Interviewer: The target is the bacterial hydrogenase maturation factor HypB: MLAFNFVSSPGAGKTSLLVRAVSELKQSRPVAVIEGDQQTSNDAERIRATGVPAIQINTGKGCHLDAAMVDEAYRRLPPLRGGLLFIENVGNLVCPAAFDLGEACKIVVFSTTEGEDKPLKYPDMFAASALMLINKIDLAPVLDFDLAQTIEYARRVNPKIEVLTISAKTGEGFSAFYAWIRKQADRVRASALGAVQG

The starting nanobody, numbered sequentially, is: QVKLEESGGGLVQAGGSLRLSCAASGRTSIIAAMGWFRQTPGKERELVAAINVGSGITHYADSVKGRFTISRDNAKSTVYLQMNSLKPEDTAVYYCAAFTKGSGDEYWGPGTQVTVSS

This is the structural model for those sequences.
Amino acid sequence: MLAFNFVSSPGAGKTSLLVRAVSELKQSRPVAVIEGDQQTSNDAERIRATGVPAIQINTGKGCHLDAAMVDEAYRRLPPLRGGLLFIENVGNLVCPAAFDLGEACKIVVFSTTEGEDKPLKYPDMFAASALMLINKIDLAPVLDFDLAQTIEYARRVNPKIEVLTISAKTGEGFSAFYAWIRKQADRVRASALGAVQG
Amino acid sequence: QVKLEESGGGLVQAGGSLRLSCAASGRTSIIAAMGWFRQTPGKERELVAAINVGSGITHYADSVKGRFTISRDNAKSTVYLQMNSLKPEDTAVYYCAAFTKGSGDEYWGPGTQVTVSS
Repeated sequence: MLAFNFVSSPGAGKTSLLVRAVSELKQSRPVAVIEGDQQTSNDAERIRATGVPAIQINTGKGCHLDAAMVDEAYRRLPPLRGGLLFIENVGNLVCPAAFDLGEACKIVVFSTTEGEDKPLKYPDMFAASALMLINKIDLAPVLDFDLAQTIEYARRVNPKIEVLTISAKTGEGFSAFYAWIRKQADRVRASALGAVQG
Repeated sequence: QVKLEESGGGLVQAGGSLRLSCAASGRTSIIAAMGWFRQTPGKERELVAAINVGSGITHYADSVKGRFTISRDNAKSTVYLQMNSLKPEDTAVYYCAAFTKGSGDEYWGPGTQVTVSS
């Protein structure tokens, strides 16, 4: 089982991204969602409508999930042998950066509607993330979005961060995102084989 | 906080024209871009045309370039879509959308039906 922790500011389109990804990936492998939310929302219902196993954690006034919350929710899910767990964290670019939930990596979801210098303003989150997904790429032309500058700022904070552009509304870029997920799964498998053999 | 109200949809013969309007009200100062999307049954919602509120830069889907024109009334927070040389393939529900900068919020109108008869 491979878990990804999705972090973002509010409004970056994290839920729409997950609904699409889950709906498409469930066709080929077990998928489940753990969702952190301060209140029940239409977005939580959208995830449940995909039909995959999903558990919502109400964080109350909390601005992040923690490992104990995630572990408890995971025990309530069916077995995910060879599957994917998507963790939708609370929409906050500060609090979740400090918390390791036991995930393989953090994925920061960024939108073309945000300022290009956000990686410099929230360096801990981008430093902690393996992948920046730039959502709403279909709007880039009309928002004067400077993709190259955004990548430069992210790489200044985290030279190893990978960057992909997507649109949850159109589906653009999702093939590359799924290829990236497969690459992470292969890397984990290779590491486990090396440990057993070594 | 932003409300969008579309008008101008309807039935038109191929080769004809329609003009869609979208009026924004409420906290319109937060809007960075506005645009039109369309959706046919069984297909994904697609961008048709959009305009940056500040710079006036426009963007069009390839399928409508040269036939559709997006414009904005600077004084009234209203965008228009002039649709010329309409084709049956343009039949769809057309949605007005408004996008903020920084927060990433989106606002959507209820949609207006455009039907192009052959």

Designer: All structures and binding outcomes here are computed predictions, not assay results.

Interviewer: Which binds more tightly, the G102->K candidate or the starting design, our baseline?

Designer: The baseline, by prediction. In the binder's CDR3, G102 hydrogen-bonds through its backbone to the target's T113 and K118. Lysine leaves no reliable binding pose, perhaps because this close approach needs glycine's small size.

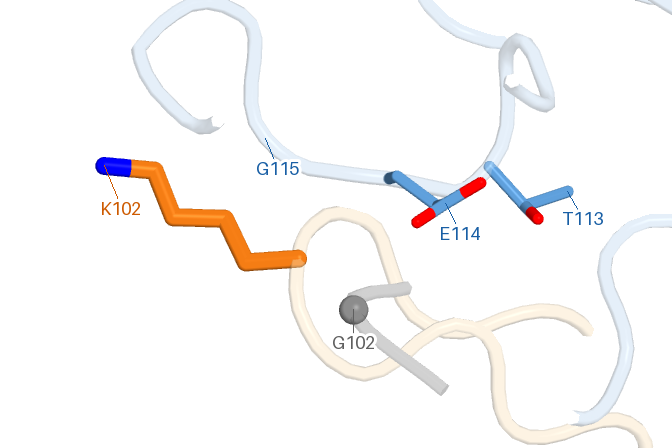
G102->K near target T113, E114 and G115, with the old side chain gray, the new orange and target residues blue. Throughout, dashed lines are the polar contacts of just the one model drawn; some don't hold up in repeat predictions, and the text doesn't count them.

Interviewer: Do N52->D and G102->F together improve binding?

Designer: No, predicted binding is worse. N52, in CDR2, hydrogen-bonds to the backbone of target V142, and aspartate lacks its donor group. Phenylalanine may crowd position 102. The pose becomes uncertain, and neither edit can be singled out.

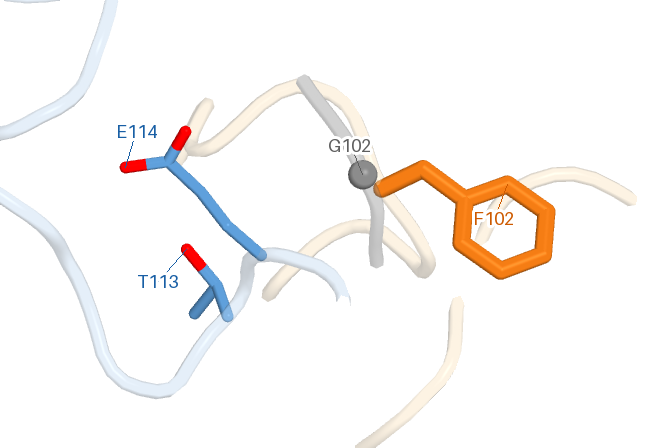
G102->F near target T113 and E114, overlaid on the earlier pose.

Interviewer: Would T100->P bind better or worse than the baseline?

Designer: Worse, as modelled, with no dependable pose. T100 only grazes target T113, so contacts explain little. Proline may constrain CDR3 unfavorably.

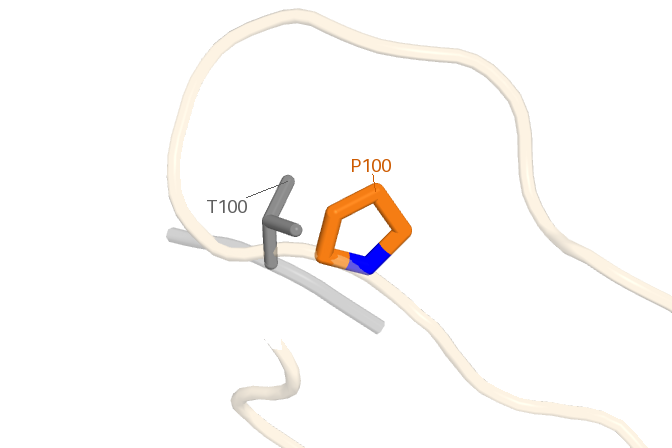
T100->P, with no target residue close enough to draw.

Interviewer: Should we expect F99->S to bind worse?

Designer: Yes, that is the prediction. The CDR3 ring rests against target L139. Small, polar serine probably cannot replace that hydrophobic contact, and the binder finds no clear placement.

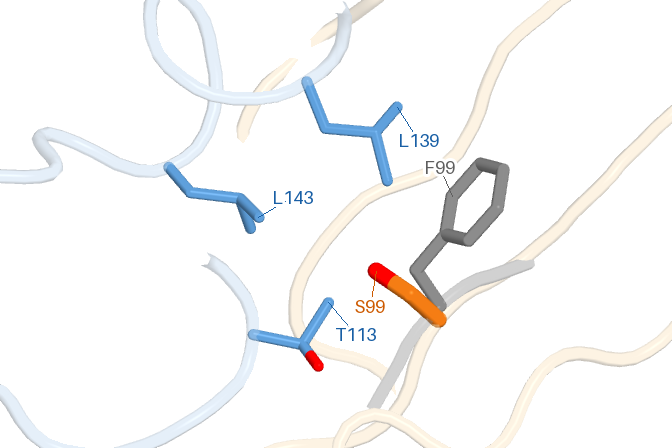
F99->S near target T113, L139 and L143, overlaid on the earlier pose.

Interviewer: How does A50->I affect the binder?

Designer: It is predicted to underperform the baseline. A50, in CDR2, sits against target V142. Isoleucine is also hydrophobic but may be too bulky here, and the pose is unresolved.

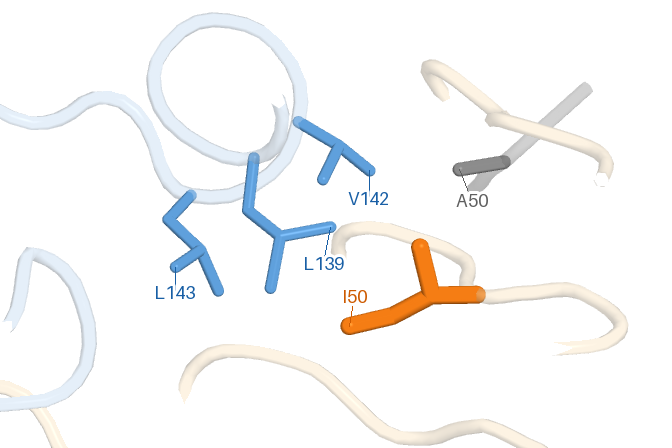
A50->I near target L139, V142 and L143.

Interviewer: Which binds more tightly, K101->S or the baseline?

Designer: The baseline is expected to. K101, in CDR3, lies against target T113 and hydrogen-bonds to the backbone of T112 and E114. Serine presumably lacks the reach, and no convincing pose emerges.

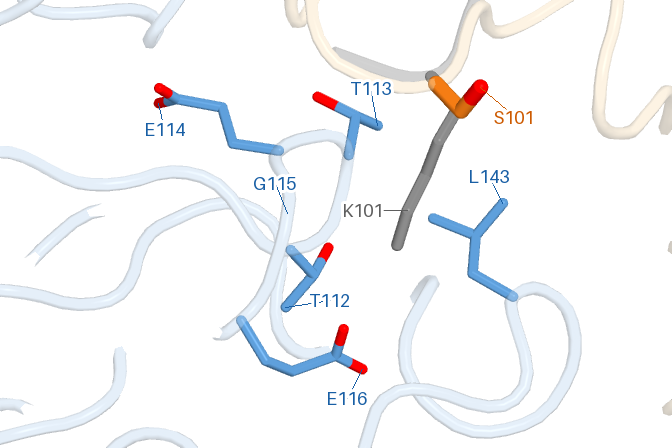
K101->S near target T112 through E116 and L143.

Interviewer: Does H59->N improve binding?

Designer: Yes, predicted binding rises greatly, making this the new baseline. The CDR2 histidine touches target P141. Asparagine keeps that contact and adds a hydrogen bond to the backbone of D138, plausibly because its compact amide fits there.

The binder's F37 also meets target K169. The gain comes despite losing salt bridges from binder E44 to R20 and E106 to K169, and G104's hydrogen bond to K136.

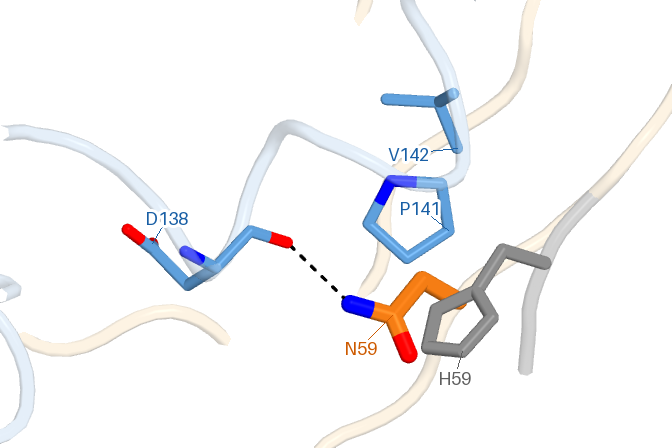
H59->N near target D138, P141 and V142.

Interviewer: Would A50->V bind better or worse than that baseline?

Designer: Better, by prediction, so it carries forward. Valine reaches target L139 as well as V142. It may fill a space that isoleucine overfills, although that candidate still has H59.

In the binder's framework, E44 now touches target V19, while L47 meets T170 and forms a backbone hydrogen bond with K169. Binder N52 loses a hydrogen bond to D144.

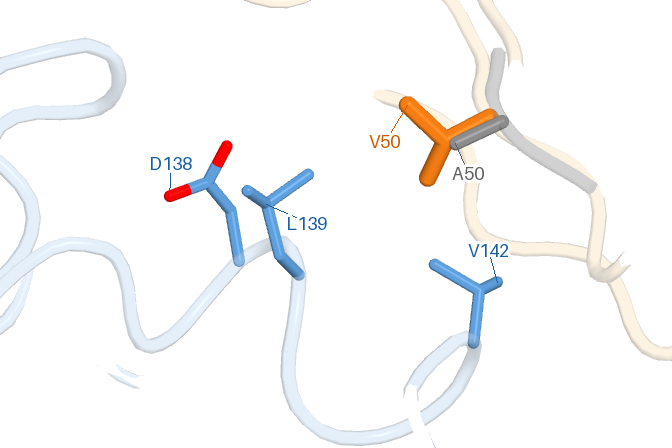
A50->V near target D138, L139 and V142.

Interviewer: Should N52->W bind worse?

Designer: Yes, far worse in the prediction. N52 nestles against target V142 and hydrogen-bonds to its backbone. Tryptophan leaves no trustworthy pose, which suggests too little room for its rings.

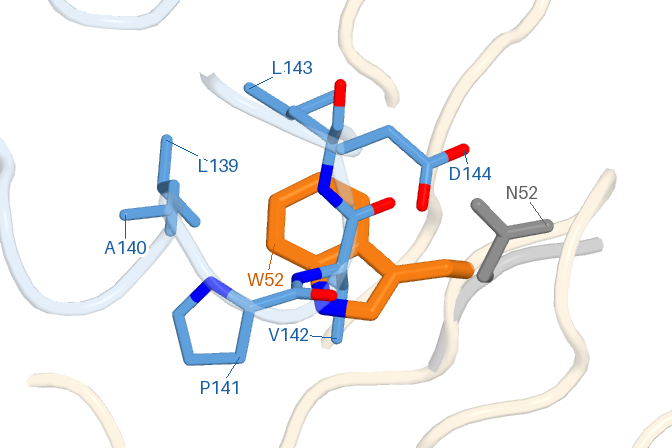
N52->W near target L139 through D144, overlaid on the earlier pose.

Interviewer: What about A32->W with T100->N?

Designer: Predicted binding roughly matches the baseline, which stays. In CDR1, A32 only skims target V142 and L143, whereas tryptophan leans on L143 and hydrogen-bonds to its backbone and to D144. Position 100 remains peripheral.

Binder N52, I57 and K101 gain contacts with D144, P141 and L143, respectively. However, N59 leaves P141, and K101 loses its hydrogen bonds to T112 and E114. Gains and losses may cancel.

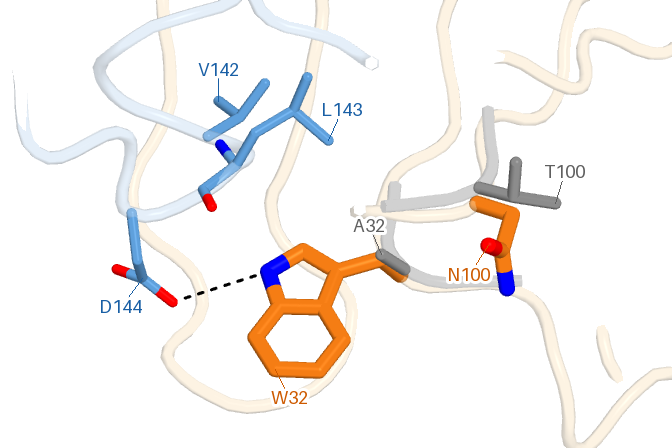
A32->W and T100->N, with target V142, L143 and D144.

Interviewer: Which binds more tightly, the baseline or N59->G with T100->A?

Designer: The baseline, by a wide predicted margin, and the candidate's pose is uncertain. Glycine removes the side chain that engages target D138 and P141. That seems likelier to matter than trimming the peripheral T100, but the edits are not separated.

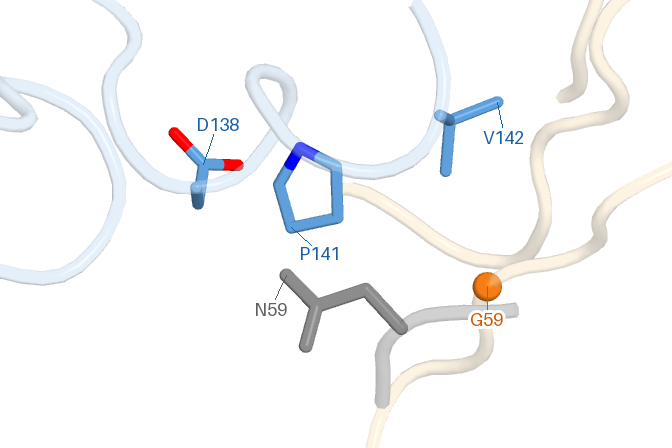
N59->G near target D138, P141 and V142.

Interviewer: Does K101->A improve binding?

Designer: No, predicted binding falls sharply, with no settled pose. In this baseline, K101 forms a salt bridge with target E116 alongside its hydrogen bonds to T112 and E114. Alanine, like serine, lacks the length and positive charge this site seems to favor.

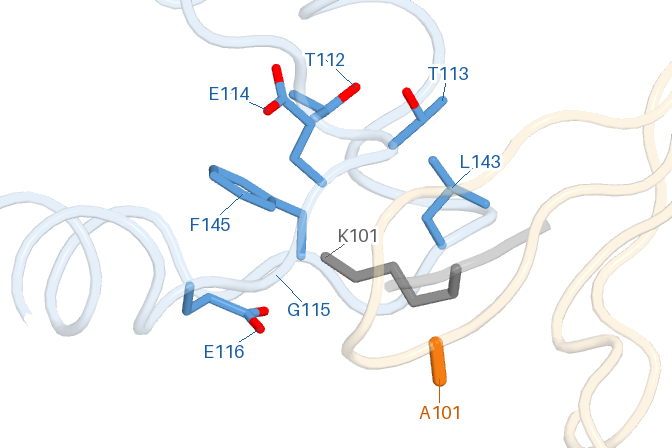
K101->A near target T112 through E116, L143 and F145.

Interviewer: Would A33->V bind better or worse?

Designer: Far worse, as modelled. A33, in CDR1, touches target V142. Valine adds L143, and binder I57 gains V142, but E44 loses V19 and L47 loses both K169 and T170. The extra bulk may shift the binder enough to lift its framework away.

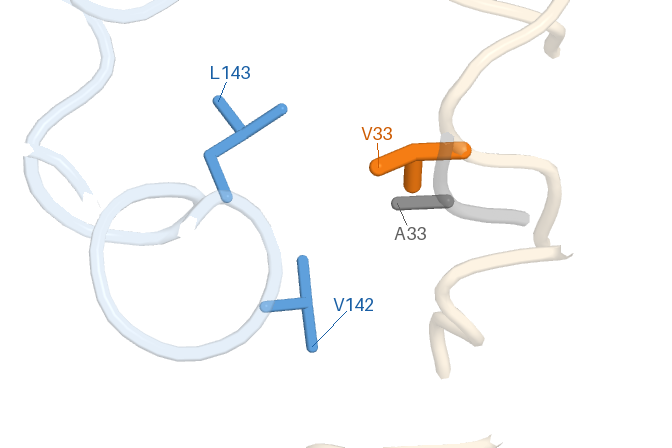
A33->V near target V142 and L143.

Interviewer: Should N52->G with I57->T bind worse?

Designer: No, it is expected to bind better and becomes the baseline. Glycine gives up N52's hydrogen bond and most of its contact with target V142. Also in CDR2, threonine settles against P141, which isoleucine only brushes. Binder K101 gains contact with T113, while N59 slips off P141.

Smaller side chains may let the loop seat more comfortably, though neither edit alone can be credited. Evidently N52's hydrogen bond is dispensable in this combination.

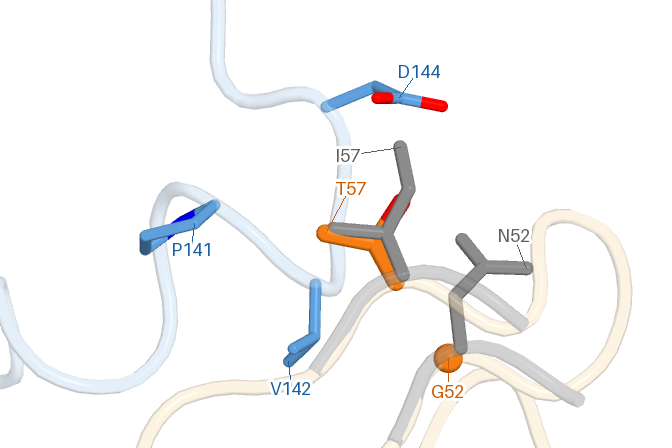
N52->G and I57->T, with target P141, V142 and D144.

Interviewer: How do T58->I and F99->Y affect the binder?

Designer: The candidate is predicted to underperform the baseline. Position 58, in CDR2, stays at the fringe of target V142, and tyrosine keeps phenylalanine's contacts with T113 and L139. Binder T57 gains V142 while A33 loses it. These small shifts do not clearly explain the drop or implicate either edit.

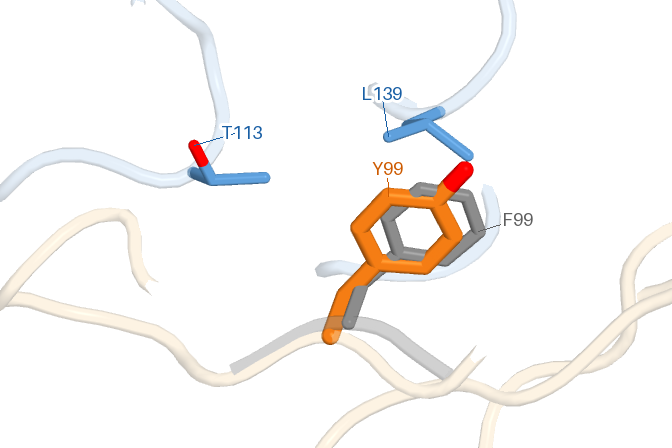
F99->Y near target T113 and L139.

Interviewer: Which design is best overall?

Designer: The one carrying A50->V, N52->G, I57->T and H59->N, with a confident modelled interface and far better predicted binding than the start: QVKLEESGGGLVQAGGSLRLSCAASGRTSIIAAMGWFRQTPGKERELVAVIGVGSGTTNYADSVKGRFTISRDNAKSTVYLQMNSLKPEDTAVYYCAAFTKGSGDEYWGPGTQVTVSS

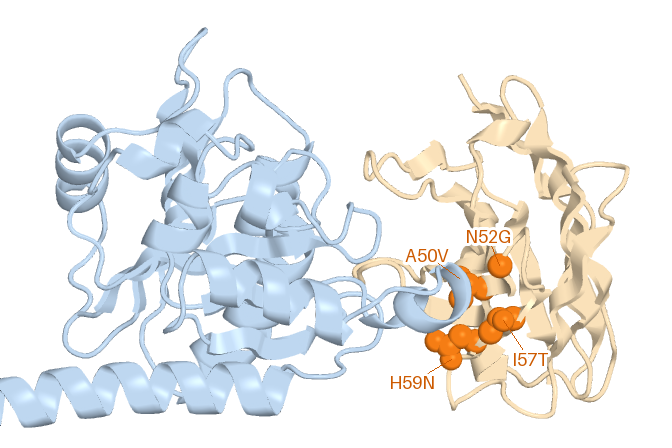
The final complex, with the target pale blue, the binder pale orange and side chains that differ from the start as orange spheres.

Interviewer: What does this target want from a binder?

Designer: The predictions favor closely fitted side chains around the target's L139, P141 and V142. On the binder, that means alanine at 33, valine at 50, phenylalanine at 99, and glycine at 52 paired with threonine at 57. Asparagine at 59 supplies a hydrogen bond to the backbone of target D138.

Along the target's T112 to E116 loop, they favor the binder's long, positive K101 and small G102, with G102 and G104 bonding to T113's backbone. Binder E106 and E44 form salt bridges with target K136 and R46, and framework residues F37, R45 and L47 gather around K169.

They disfavor bulk at binder positions 33, 52 and 102, isoleucine at 50, proline at 100, and shortening 99, 101 or probably 59. Added contacts offer no predicted gain in the candidates that also lose K101's bonds to the target loop or the framework's hold near K169.